Student: The site on this target features a phenylalanine on its N-terminal helix, surrounded by binder side chains. The target is a TLP183/Psb32/MOLO-1 phosphatase superfamily protein from an unclassified Flavobacterium, or possibly one domain of it.

Target sequence: MKKLVFFLAISLFLSHHLFAQTKAESPNIFEKSYDYVNDFEKILTPSQVKSLSEFLKSNEAKTKNKILIVTTASITPYNDLNDYSLDLDKYLISKLNIDTTVLIVISKQLRQIQVQGVNKIRSKMSDQEMKDIISTYVVPELKKGDYYKGLQEGTSQIIKKLE

Starting minibinder, 82 residues: MDERLIRLIEEFRRDIEYVMRHYKDRKERKRLISELIEEFEEKAEKAGFSEEDREIVEAVVELAKRFYLPPKYNFDWDGENN

How do they fit together?

Tutor: The structures and the effects on binding are all predictions, and may be mistaken. Binder helices 1 and 3 gather around that residue, target F13, while binder residues 71 to 77 run alongside target R111 to G117, pairing backbone to backbone. Every mutation is in the binder, and each trial is compared with the baseline, the best design so far.

Student: What happens with F67M, L69R and K72R?

Tutor: The design ranks far worse. Binder F67 had rested against target F13, L14, K90 and I93, and K72 against N82, Q114 and Q116, while L69 only grazed the target. The variant has no reliable pose, so its contacts cannot single out a cause.

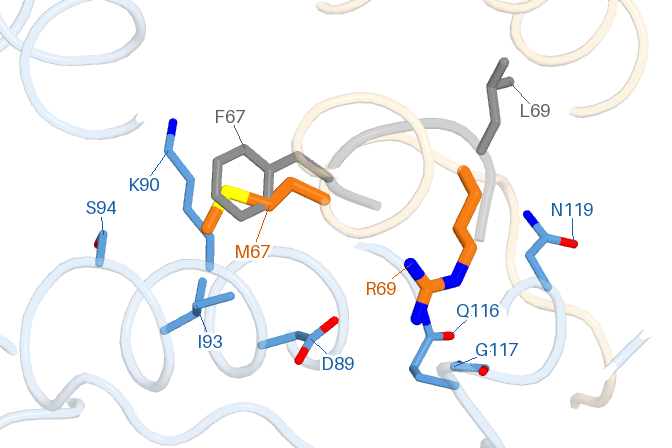
F67M and L69R near target K90, I93 and N119, with old side chains gray, new ones orange and target residues blue. Here and below, any dashes link polar atoms that lie close in one sampled model; the text counts only contacts that most of the models share.

Student: And E38K, in helix 2?

Tutor: It is predicted to bind worse. Neither glutamate nor lysine makes lasting contact with the target here, so the contacts leave this charge reversal's cost unexplained.

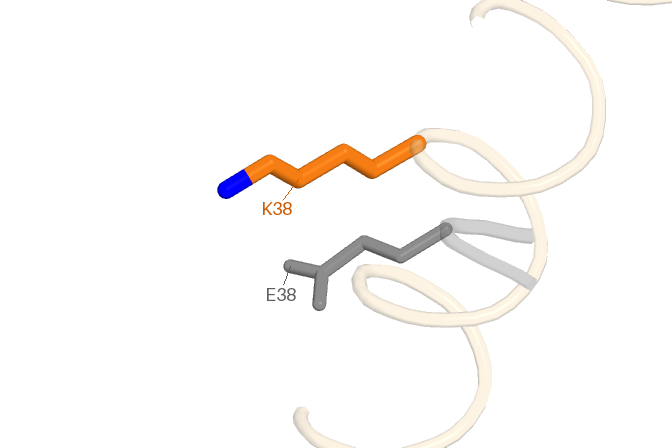
E38K, with no target residue close enough to be drawn.

Student: What about R26N, in the same helix?

Tutor: Predicted affinity is lower. The arginine formed a salt bridge with target D80 and lay against N82. The shorter, neutral asparagine keeps neither contact, which probably accounts for the loss. The starting design remains the baseline.

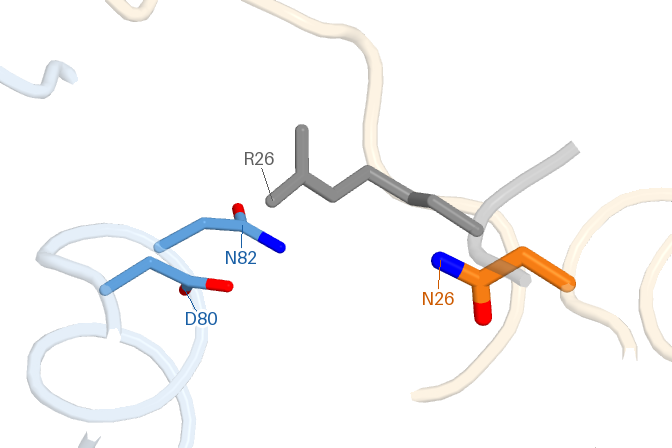
R26N with target D80 and N82.

Student: How do P70G, P71I and F75L fare together?

Tutor: They bring a predicted gain and become the baseline. Loop residue 70 trades packing on target L86 and Q116 for a backbone hydrogen bond to R122. At the start of the binder strand, I71 keeps the pairing with target G117 and now reaches M125, S126 and M130, where the methionines should suit a hydrophobic side chain. L75 still pairs with target I113 and touches V139, though it gives up K131 and I134. Elsewhere, binder K30 gains a salt bridge to target D127, and R26 loses its bridge to D80. The credit belongs to the set.

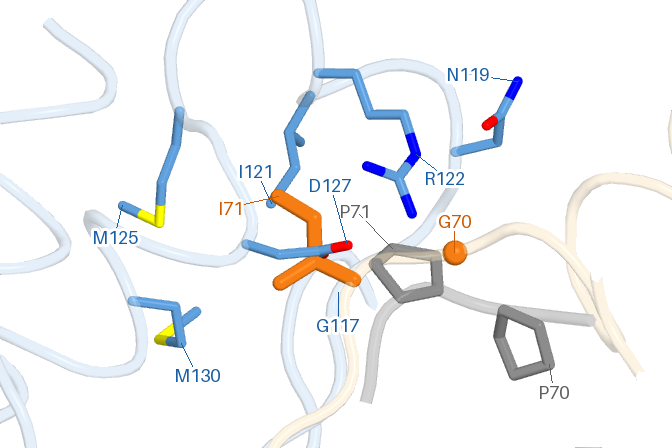
P71I and P70G near target G117, R122, M125 and M130.

Student: Next, R13Q, Y68H and I71S?

Tutor: The modelled interaction gets much weaker, and the pose shifts. Binder R13 had packed on target F13 and H16, and Y68 had hydrogen-bonded to K90; their replacements merely brush the surface. S71 bonds to target Q116 but leaves G117 and the methionines. Losing nonpolar bulk there may contribute.

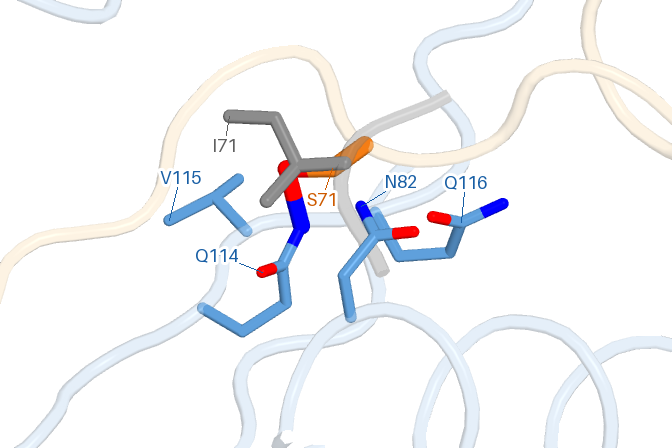
I71S near target V115 and Q116, with the old binder laid onto the new pose.

Student: What comes of I56Y, A64V and L69W?

Tutor: That combination ranks worse. Y56 settles on target V5 and L8, which isoleucine hardly reached, V64 still touches F13, and residue 69 keeps its backbone bond to R122. However, binder F12, E55 and V60 lose contacts with the target's N-terminal helix. Perhaps the added bulk disturbs that fit.

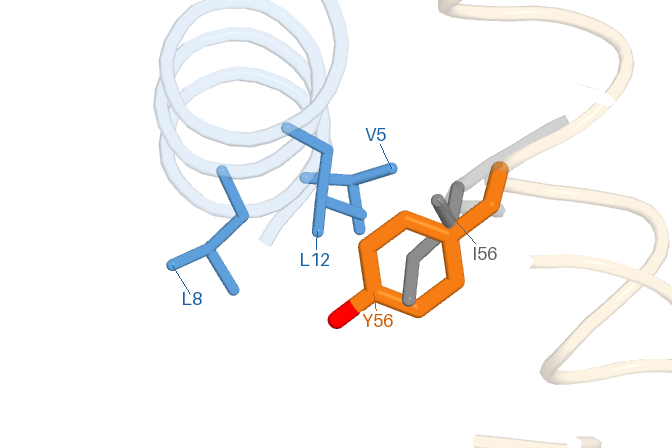
I56Y beside target V5, L8 and L12.

Student: What does R26N do on the present baseline?

Tutor: Here it is predicted to bind better, and it is carried forward. The arginine had already lost its salt bridge and was only skimming target D127, whereas the asparagine hydrogen-bonds to N82. The same mutation apparently now sacrifices little and adds a polar contact.

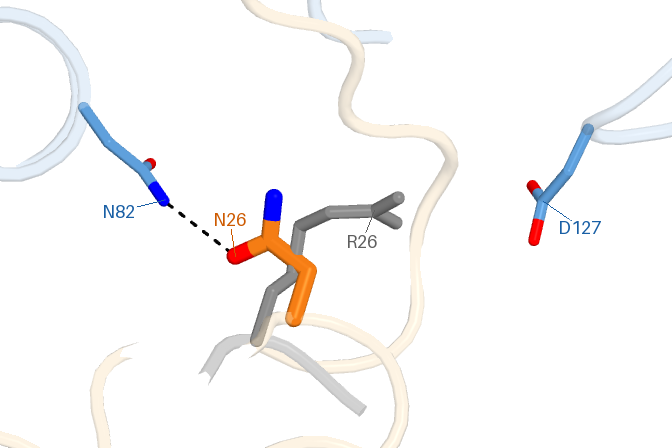
R26N with target N82 and D127.

Student: And Y68L alone, at the end of helix 3?

Tutor: A large predicted loss. Tyrosine packed on target F13 and L86 and hydrogen-bonded to K90, while leucine holds no stable contact. Binder N26 and R29 also lose their links to target N82 and D83. This spot seems to need the ring's reach and its polar tip.

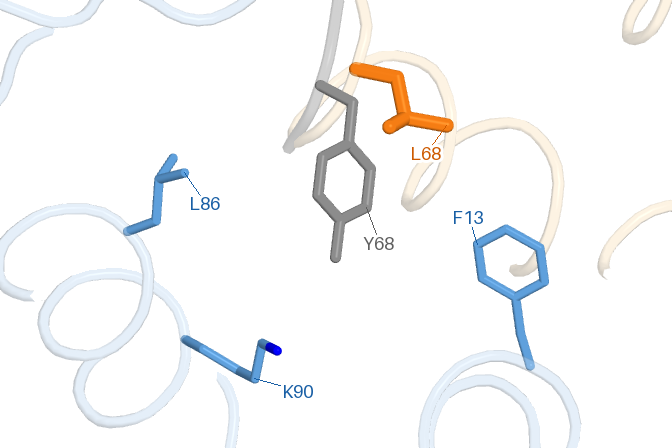
Y68L with target F13, L86 and K90.

Student: What about M20N, I71G and K72I?

Tutor: Predicted affinity is far lower. Residue 20 loses a faint contact with target D83 and L86. Glycine at 71 gives up the G117 pairing and the packing around I121 and M130. I72, replacing a loosely placed lysine, takes over some of that packing and pairs with target V115. The strand appears to slip out of register.

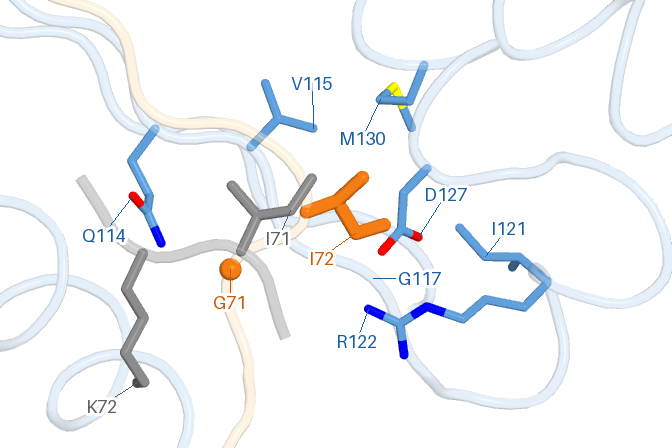
I71G and K72I near target V115, G117 and M130, with the old binder laid onto the new pose.

Student: How about F67L, Y73I and D78N?

Tutor: The modelled interaction gets stronger, making this the baseline. L67 keeps target L14 and K90 but touches less than phenylalanine did. I73 retains the pairing with target V115 and moves its packing from I134 toward D127 and M130, while binder L75 picks up I134. N78 stays on target R111 without the former salt bridge. Smaller hydrophobic side chains may fit more comfortably, though no mutation is tested separately.

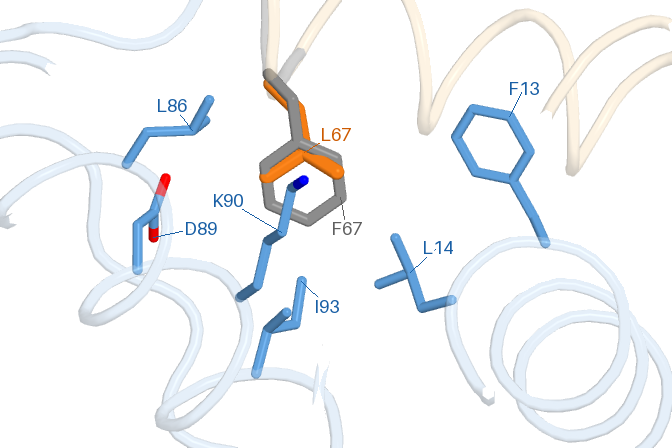
F67L among target L14, L86, K90 and I93.

Student: What does G70Q do?

Tutor: It ranks far worse, with no dependable pose. Glycine's backbone had bonded to target R122 in the loop leading into the strand. Glutamine may crowd that turn, although the starting design accommodates proline there.

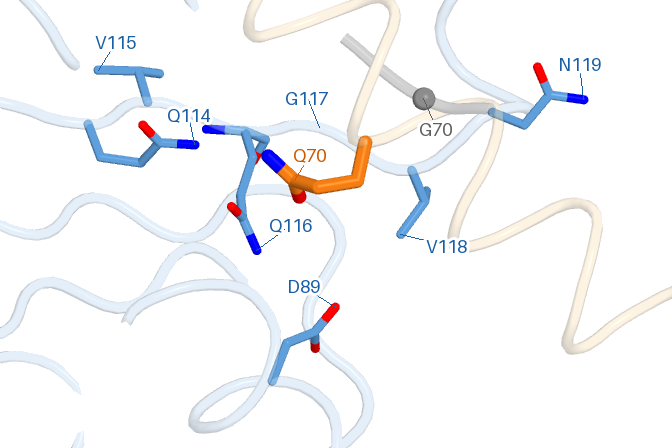
G70Q near target Q116, G117 and N119, with the variant laid onto the earlier design's pose.

Student: And E17T, L63T and I71E?

Tutor: The variant is predicted to bind much worse, and its placement is uncertain. Binder E17 scarcely met target H16, but L63 packed on I10, F13 and L14, and I71 on I121, M125 and M130. Putting polar groups into both hydrophobic patches is a plausible cause.

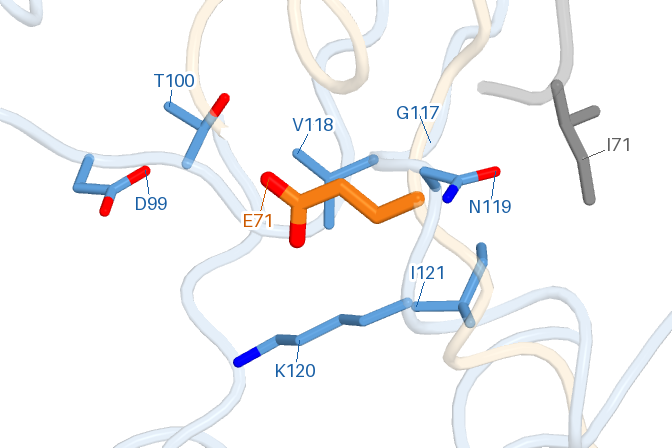
I71E near target G117, N119 and I121, with the variant laid onto the earlier design's pose.

Student: What follows from R29M, I56E and N74L?

Tutor: A predicted loss. E56 gains a hydrogen bond to the backbone of target A9, and L74 packs on L81, Q112 and Q114. But M29 cannot keep arginine's salt bridge to target D83, L74 drops asparagine's hydrogen bond to Q114, and binder N26 lets go of N82. The new contacts seem not to repay the lost polar ones.

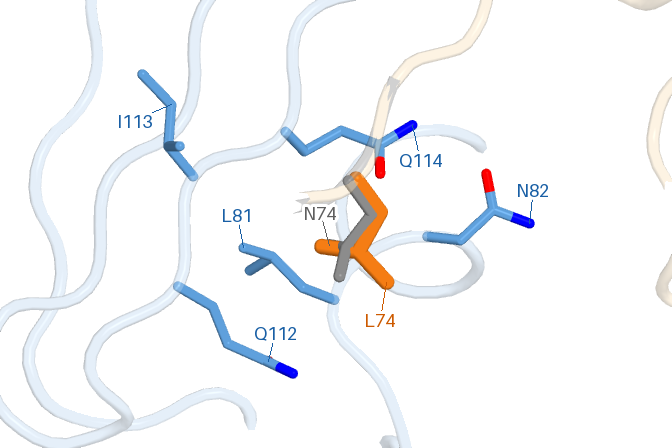
N74L with target L81, Q112 and Q114.

Student: What about F12M, Y68S and L75I?

Tutor: Predicted affinity is lower. M12 still touches target F13, and I75 keeps leucine's contacts with I113, I134 and V139. S68 loses tyrosine's hold on target F13, L86 and K90. Given Y68L, that is the likeliest cause.

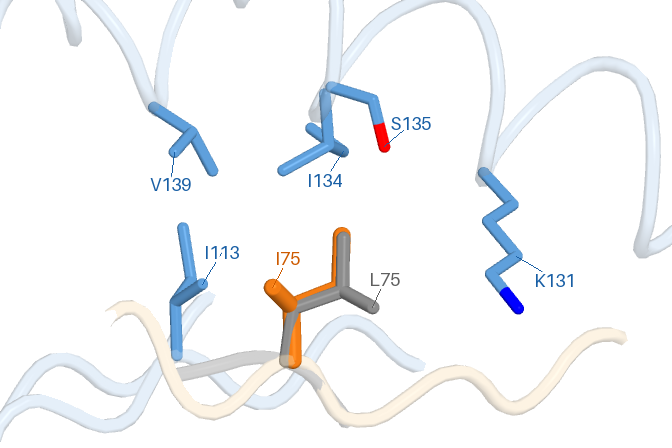
L75I with target I113, I134 and V139.

Student: And A64I, R66Q and W77N?

Tutor: The design ranks much worse, and no trustworthy pose emerges. Binder A64 sat against target F13, R66 formed salt bridges with D89 and D99, and W77 lay among K108, R111, L142 and K143. Crowding, lost charge or the missing ring could each be responsible.

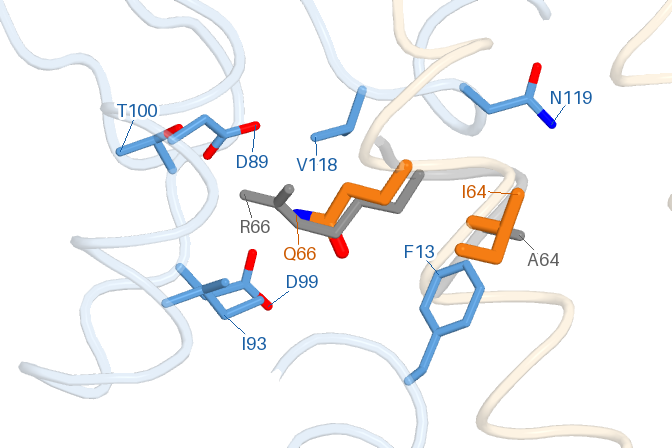
R66Q and A64I near target F13, D89 and D99, with the variant laid onto the earlier design's pose.

Student: What happens with E17L, A64P and N78R?

Tutor: The modelled interaction gets weaker. L17 loses a marginal contact with target H16, and R78 stays on R111, now placing like charges together. P64 no longer touches target F13, and proline may distort helix 3.

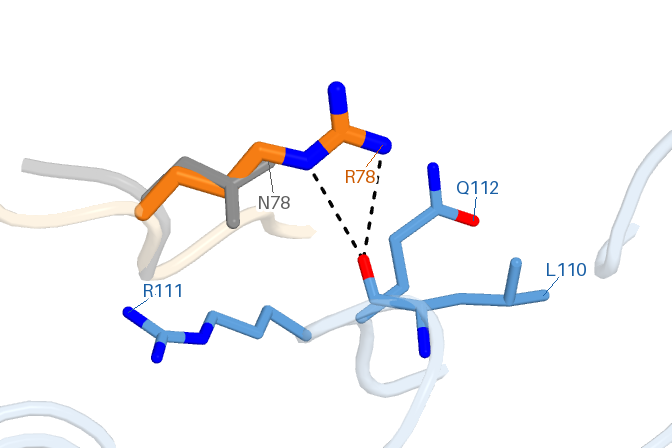
N78R with target L110, R111 and Q112.

Student: Which design comes out best overall?

Tutor: The one carrying R26N, F67L, P70G, P71I, Y73I, F75L and D78N. It ranks far better than the start, with a confidently predicted interface.

Final sequence: MDERLIRLIEEFRRDIEYVMRHYKDNKERKRLISELIEEFEEKAEKAGFSEEDREIVEAVVELAKRLYLGIKINLDWNGENN

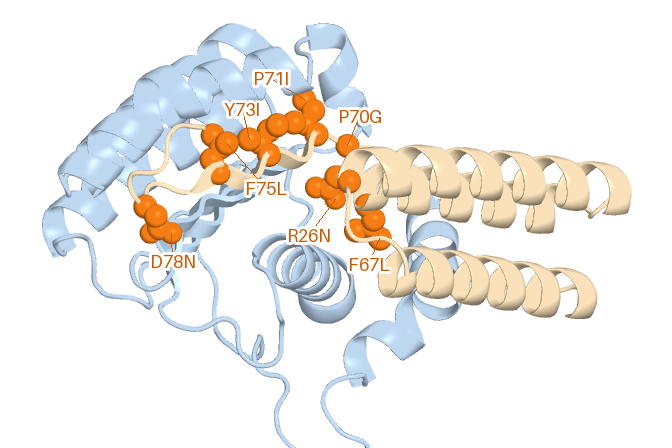
The final complex, with the target pale blue, the binder pale orange and side chains that differ from the start as orange spheres.

Student: So what does this target want from a binder?

Tutor: The predictions favor a strand paired with target R111 to G117, carrying aliphatic side chains at binder 71, 73 and 75 toward the surface around target M130, I134 and V139. Glycine at 70 leads into it, and tryptophan at 77 caps it. They also favor hydrophobic cover for target F13 and L14, from binder I9, F12, I16, V60, L63, a small A64 and L67, with tyrosine at 68 reaching target K90.

Polar partners complete the modelled interface: binder R66 for target D89 and D99, R29 for D83, N74 for Q114, and N26 for N82 once arginine's salt bridge there is gone.

The clearest things to avoid are leucine at 68 and glutamine at 70. Polar residues or glycine at 71, and larger residues or proline at 64, also accompany predicted losses, though only in combination with other mutations.